# Mutating a minibinder against UPF0102 protein HKN23_04185

The target is UPF0102 protein HKN23_04185 from Verrucomicrobiae.

Target sequence: MPGLAQILFQKFDRTLTRAVSFPANFDELERGDRNRYIGDLGEQLAAKFLRHEGLAVLYRNYTAPRGGEVDIVCKDEAGTGLVFVEVKTRTSSDFNRPASAVDKEKRKLITKGGLSWLRELDHPDVIFRFDIVEVILTDGEPPKFTRIDNAFQLEGAYRY

Starting binder sequence: MTKKERVLKVLEKGVKAYKEKGIDSISDKKLQKLQAMSILWFGYVFPPDMTREETMEKVVETVKENQ

Here is the predicted structure of the unmutated complex.
């Protein structure tokens, strides 16, 4: 059962249900700037969504020194485990493109990032999993979220 | 020195910097690391929507209770 503070937070956080409002000049931006805006907004919203789902956000935008990355690191408030989250953000204009699973090379980068993050925290004795959050942003509409728990497992012979 | 003692020393160093130089001396990434260590090694619970200073004060509590 979620705690009272978590219930009240969920009740008062209207960001998840409000219509997304892109900048008036959005279509005039260079593609790189549009992609950056969409990615940043999607990740911000994904973090809020994950908190609403009962997770504590511990770290965002981790990049490992020798390669590897994690978009969001969470702890399950109901348990003791960690969740490494990859955020995939799309706009409605990309709706007909198939939603793709995280490919094998990307899974290796995320795994490497998660293990690097744990190493930098001096190897705490924790269990962890990898989730995907897809965020669909449509100007004038609330964001849509799809969460895929345990989207993939550790790759190869990686050790923690 | 144990891993837990090493982590505690990392937290103590962060607390010292905070007390001497204030919250603006602590980068967002450093604060996230100190918070994560407090949670993962010492079992502390951080309420949602804390300010940066409130978060750092919780780290101070972690250090005080584990010295």
């Amino acid at each position: 059962m979620p705690g009272l503070a978590q219930i009240l937070f969920q009740k008062f956080d209207r960001t998840l249900t409000r219509a997304v409002s892109f900048p008036a000049n959005f279509d005039e931006l260079e593609r790189g700037d549009r992609n950056r805006y969409i990615g940043d907004l999607g990740e911000q919203l994904a973090a809020k969504f994950l908190r609403h789902e009962g997770l504590a956000v511990l770290y965002r935008n981790y990049t490992a020194p020798r390669g590897g990355e994690v978009d969001i690191v969470c702890k399950d408030e109901a348990g003791t485990g960690l969740v490494f989250v990859e955020v995939k953000t799309r706009t409605s204009s990309d709706f007909n493109r198939p939603a793709s699973a995280v490919d094998k090379e990307k899974r290796k980068l995320i795994t490497k990032g998660g293990l690097s993050w744990l190493r930098e925290l001096d190897h705490p004795d924790v269990i962890f999993r990898f989730d995907i959050v897809e965020v669909i942003l449509t100007d004038g509409e609330p964001p849509k979220f799809t969460r895929i728990d345990n989207a993939f497992q550790l790759e190869g012979a990686y050790r923690y | 020195m144990t891993k837990k003692e090493r982590v505690l020393k990392v937290l103590e160093k962060g607390v010292k910097a905070y007390k001497e130089k204030g919250i603006d001396s602590i980068s967002d990434k450093k604060l996230q690391k100190l918070q994560a260590m407090s949670i993962l090694w010492f079992g502390y619970v951080f309420p949602p929507d804390m300010t940066r200073e409130e978060t750092m004060e919780k780290v101070v509590e972690t250090v005080k209770e584990n010295q």

All structures and binding effects described here come from computer prediction, not from experiments.

## 1. R6Y/L40D

R6Y/L40D is predicted to weaken binding greatly. In the starting binder, R6 on helix 1 forms a salt bridge with target D122, while L40 on helix 2 rests against target L58, K75, L82, W117 and P124. The variant cannot be placed reliably. Losing a charge pair and putting a carboxylate into a mostly nonpolar site could each be responsible.

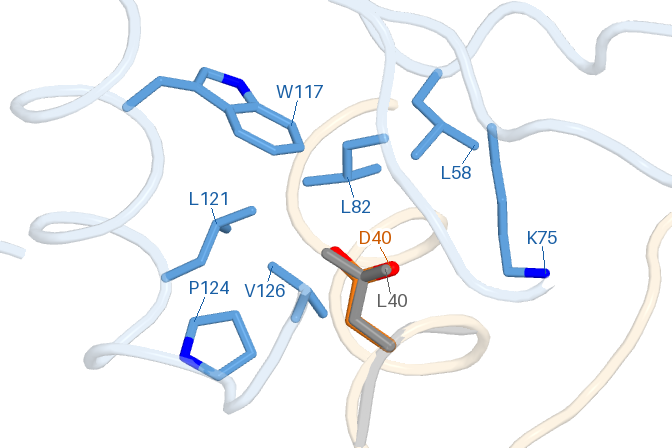
L40D laid onto the earlier pose near target L58, K75, L82 and W117, with the old side chain gray, the new one orange and target residues blue. Throughout, dashed lines are the polar contacts of just the one model drawn; the text counts only contacts that most of the models share.

## 2. Q32L

With Q32L, the modelled interaction stays about the same. Binder Q32, on helix 2, lies against target Y59 and hydrogen-bonds to the R60 backbone. Leucine keeps the packing but cannot make that bond, and binder K29 stops packing against Y59. Nonpolar contact may be enough here. The starting design remains the current lead.

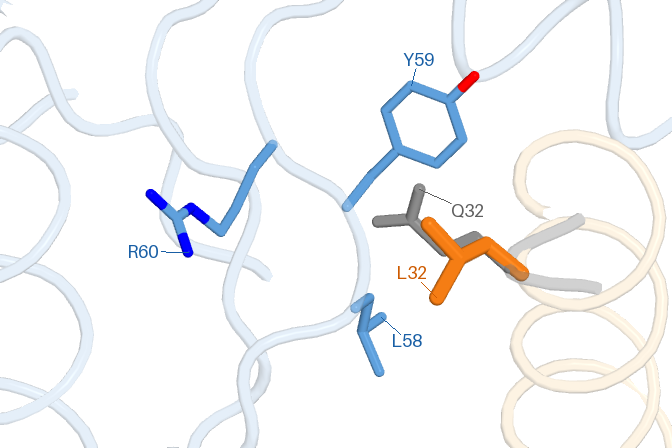
Q32L beside target L58, Y59 and R60.

## 3. K33R/W41Y

The calculation is essentially indifferent to K33R/W41Y, both on helix 2, and the pair is not kept. Binder K33 leans on target L121, whereas arginine only grazes E120 and L121. Tyrosine at 41 retains tryptophan's hydrogen bond to the target's L121 backbone and adds one to the D122 backbone, but packs less widely. A gain and a loss may be cancelling.

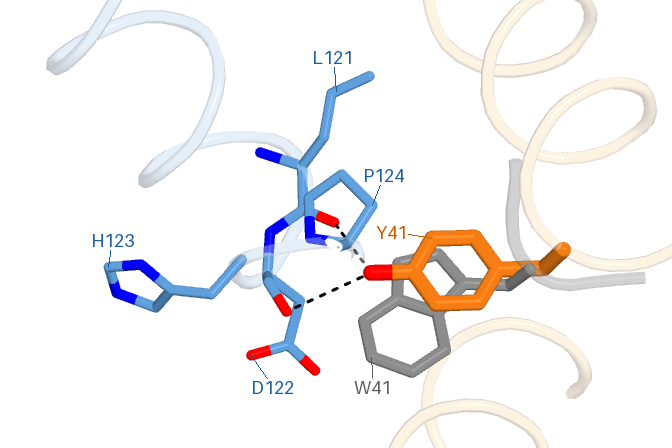
W41Y beside target L121, D122, H123 and P124.

## 4. Q32D/L40K

Q32D/L40K is strongly disfavored by the calculation, which finds no dependable binding mode. Aspartate cannot donate binder Q32's hydrogen bond to the target backbone, and lysine brings a charge to L40's nonpolar site, near target K75. Position 40 is again a suspect, but the mutations are not separated.

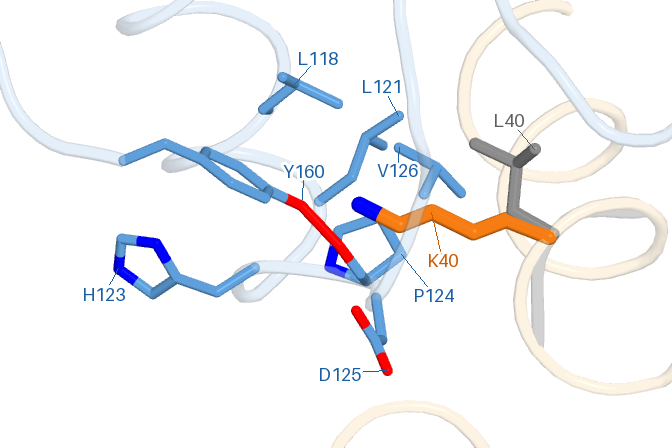
L40K laid onto the earlier pose near target L118, L121, P124 and V126.

## 5. K19R

K19R leaves predicted binding practically unchanged and is set aside. This helix 1 position makes no lasting target contact with either residue, and the charge is conserved. Elsewhere, binder A36 replaces K33 in packing against target L121, to no evident effect.

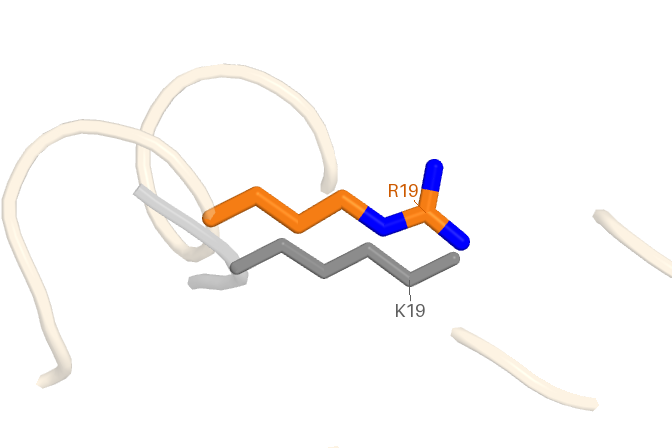
K19R, with no target residue close enough to draw.

## 6. L40F

The modelled interaction gets much weaker with L40F. Leucine's fit among target L58, L82, W117 and their neighbors gives way to an uncertain placement of the binder. Phenylalanine is also hydrophobic, so the site probably selects for shape as well: a rigid ring may not fit where a branched chain does.

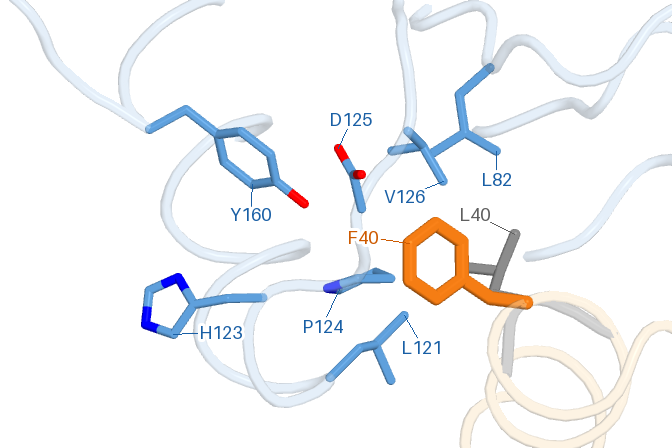
L40F laid onto the earlier pose near target L82, L121, P124 and V126.

## 7. I39F

I39F is predicted to weaken binding. Binder I39, on helix 2, packs against K75 in a target strand; with phenylalanine, the arrangement of the complex becomes doubtful. As at position 40, an aromatic ring may be too bulky. The current lead is still the starting design.

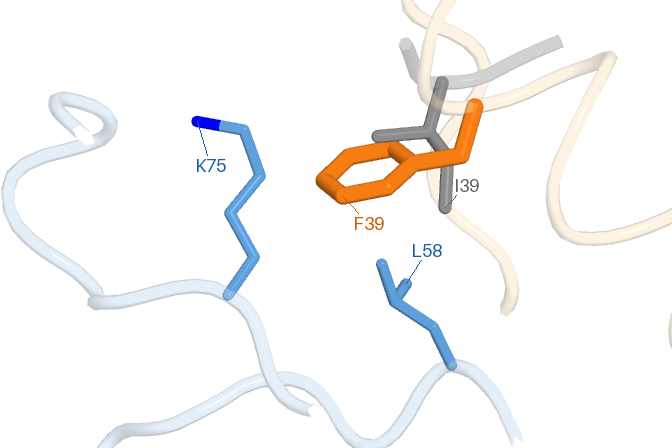
I39F beside target L58 and K75.

## 8. W41Y

On its own, W41Y is favored by the calculation and becomes the current lead. Binder W41 hydrogen-bonds to the target's L121 backbone and covers the loop residues D122, H123 and P124. Tyrosine packs only on P124, but its hydroxyl, which can both donate and accept, bonds to the backbones of L121 and D122.

Binder K3 also engages target H123, and I39 shifts from target K75 to L58, while K33 and L40 lose some packing. A better polar match to the loop plausibly outweighs these losses.

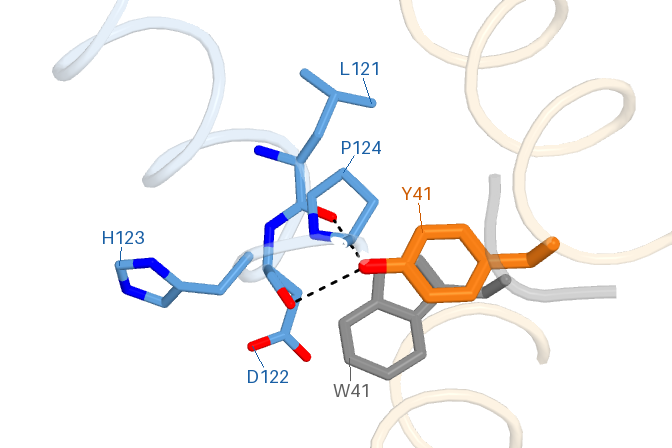
W41Y against target L121, D122, H123 and P124.

## 9. K3P

K3P makes no real difference to predicted binding and is not carried forward. On helix 1, binder K3 packs against target H123 and hydrogen-bonds to its backbone, whereas proline merely brushes D122. The contacts do not explain why this loss is tolerated, although proline often suits the start of a helix.

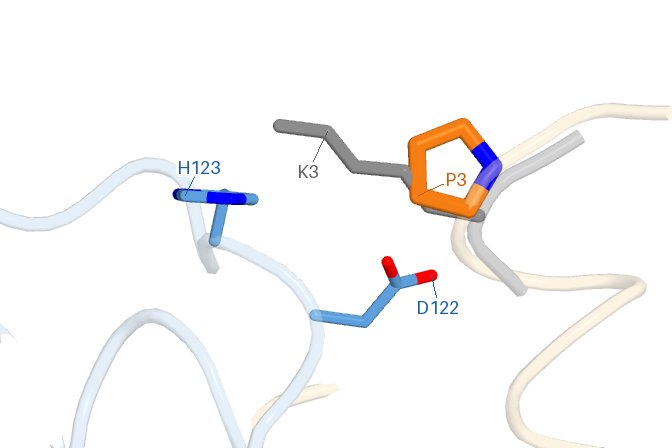
K3P near target D122 and H123.

## 10. Q35S

Q35S is predicted to strengthen binding, and it joins W41Y in the current lead. Neither glutamine nor serine at this helix 2 position touches the target consistently, so the contacts leave the gain unexplained.

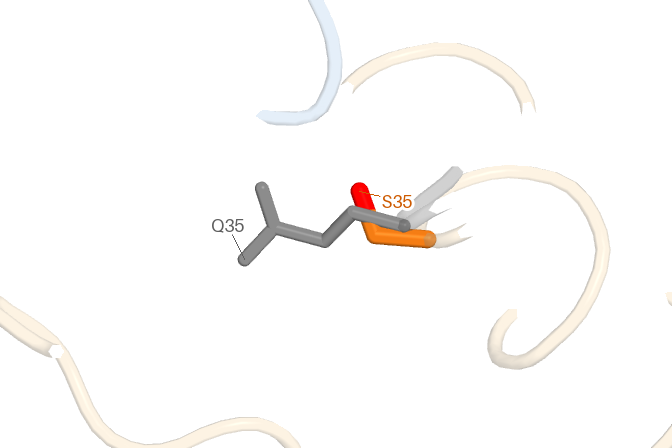
Q35S, with no target residue close enough to draw.

## 11. R6Q/V7G

The calculation heavily disfavors R6Q/V7G, both on helix 1. Binder R6's salt bridge to target D122 disappears, as does V7's light touch on that residue. Binder K3 gains a bond to the D122 backbone, but Y41 loses its own, and K3 stops packing on H123. The missing charge pair is a likely cause, though glycine may also loosen the helix.

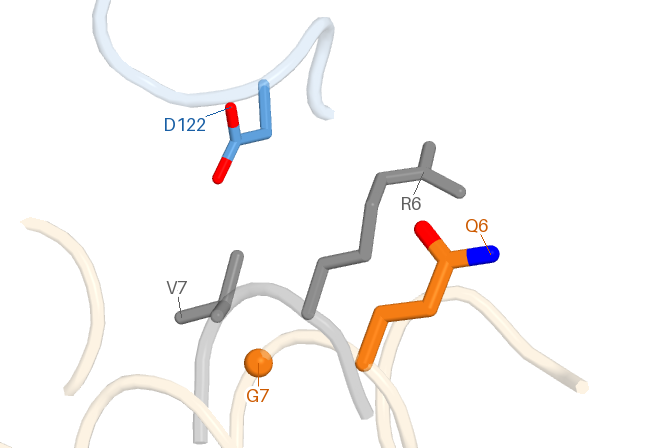
R6Q/V7G near target D122.

## 12. K29N/K30E

With K29N/K30E, the modelled interaction gets stronger, and both mutations enter the current lead. By now binder K29, on helix 2, only skims target Y59; N29 hydrogen-bonds to it through the binder's backbone. Position 30 makes no stable contact before or after. The new bond may help, as may reduced positive charge near target R60, but neither mutation can be credited alone.

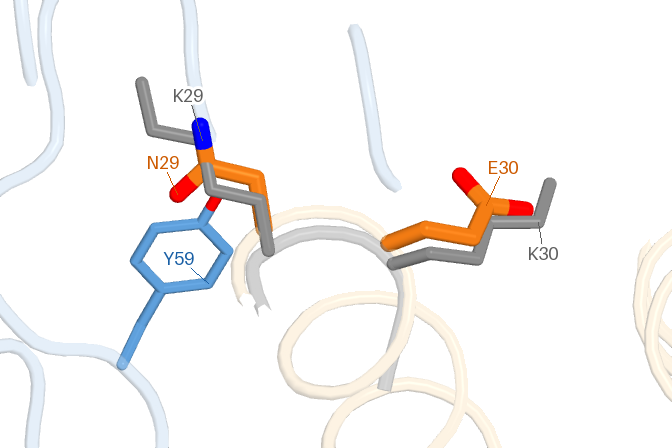
K29N/K30E near target Y59.

## 13. K33R

K33R alone is disfavored by the calculation and is dropped. Binder K33 sits loosely by target Y59, E120 and L121, while arginine hydrogen-bonds to the E120 backbone. An added bond is thus no guarantee of improvement, and the contacts do not reveal the cost. The result fits the idea that K33R offsets W41Y in variant 3.

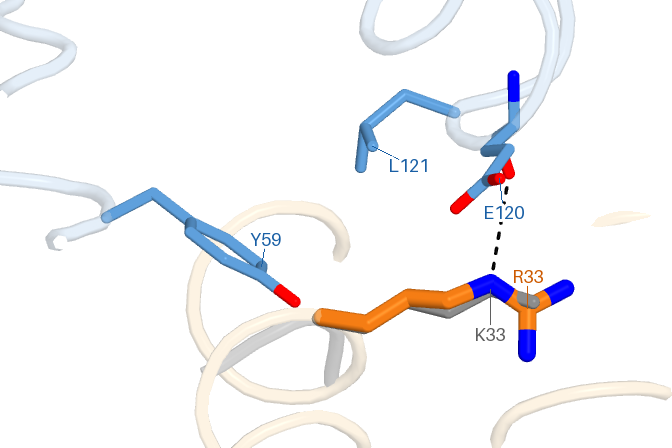
K33R beside target Y59, E120 and L121.

## 14. Q32L/A36Y

Predicted binding weakens sharply with Q32L/A36Y, and no convincing complex emerges. The binder's small A36, on helix 2, sits directly against target W117, probably leaving little room for tyrosine. Leucine also gives up Q32's bond to the target's R60 backbone. Since Q32L is neutral in the starting design, A36Y is the likelier cause, though it is not tested alone.

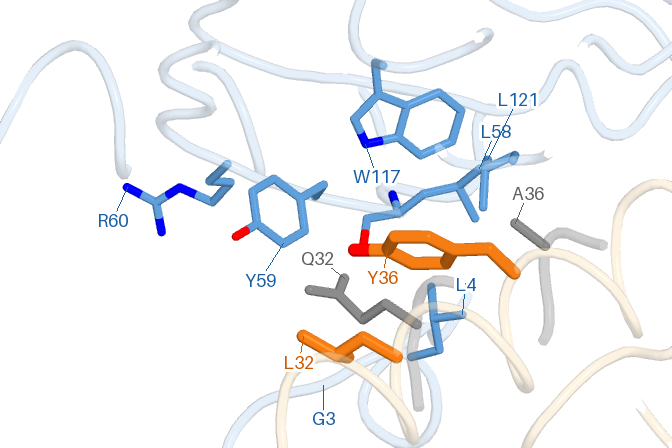
Q32L/A36Y near target L58, Y59, R60, W117 and L121.

## 15. Y41P

Y41P is predicted to weaken binding severely, leaving the binder without a well-defined position. Proline cannot reproduce Y41's hydrogen bonds to the target's L121 and D122 backbones, and it may distort helix 2. Both tolerated residues here, tryptophan and tyrosine, offer a ring and a hydrogen-bond donor.

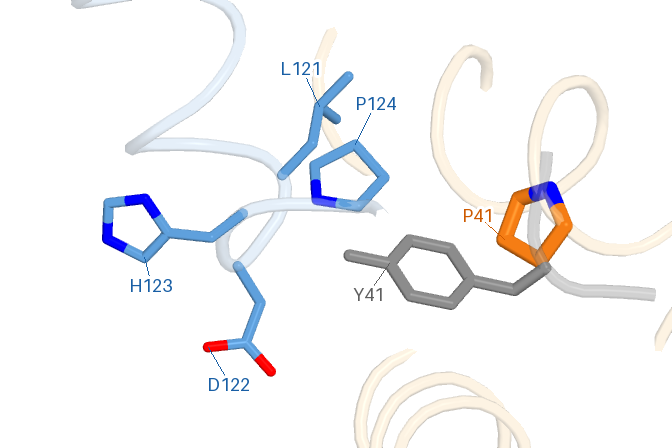
Y41P near target L121, D122, H123 and P124.

## 16. K3I

The modelled interaction becomes far weaker with K3I. In the current lead, binder K3 forms a salt bridge with target D125 in addition to its H123 contacts; isoleucine makes only glancing contact with D122. The lead in variant 9 lacks that salt bridge, which may explain why K3P costs so little there. Proline may also suit the helix start better than isoleucine.

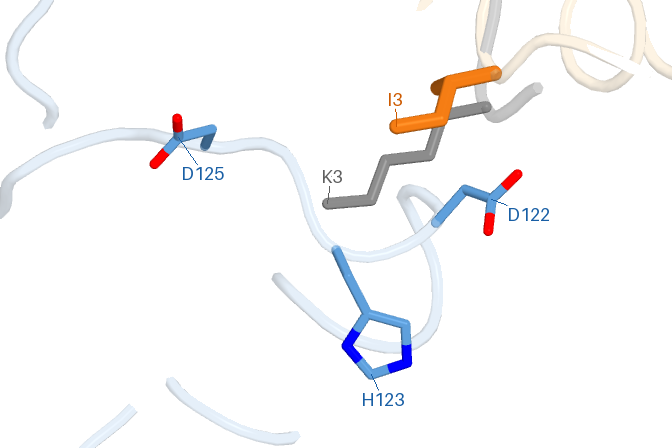
K3I near target D122, H123 and D125.

## The final design and the target's preferences

The best design comes from variant 12 and carries K29N/K30E/Q35S/W41Y. It is predicted to bind far more strongly than the starting design, with a confidently modelled interface.

Final binder sequence: MTKKERVLKVLEKGVKAYKEKGIDSISDNELQKLSAMSILYFGYVFPPDMTREETMEKVVETVKENQ

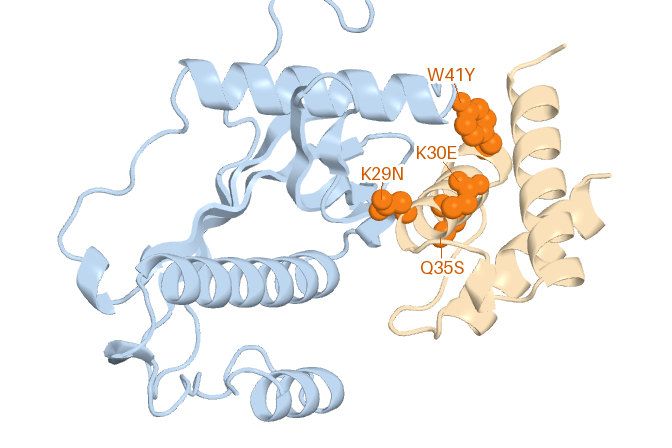
The final complex, with the target pale blue, the binder pale orange and side chains that differ from the start as orange spheres.

The predictions favor a compact nonpolar face on binder helix 2: L40 against target L58, K75 and W117, I39 against L58 and K75, a small A36 against W117, and M37 (never varied) against L121. Aromatic rings at 39 and 40 are disfavored, as are the paired mutations that put a charge at 40 or tyrosine at 36.

Along the target's D122–D125 loop, the calculations prefer tyrosine at binder position 41 for backbone hydrogen bonds, with positive side chains at 3 and 6 to meet D125 and D122. At the target's Y59–R60 strand, binder N29 and Q32 supply hydrogen bonds, although leucine is tolerated at 32 in the starting design. S35, and E30 in company with N29, are favored without steady target contact. The predictions also argue against arginine at 33, proline at 41 and isoleucine at 3.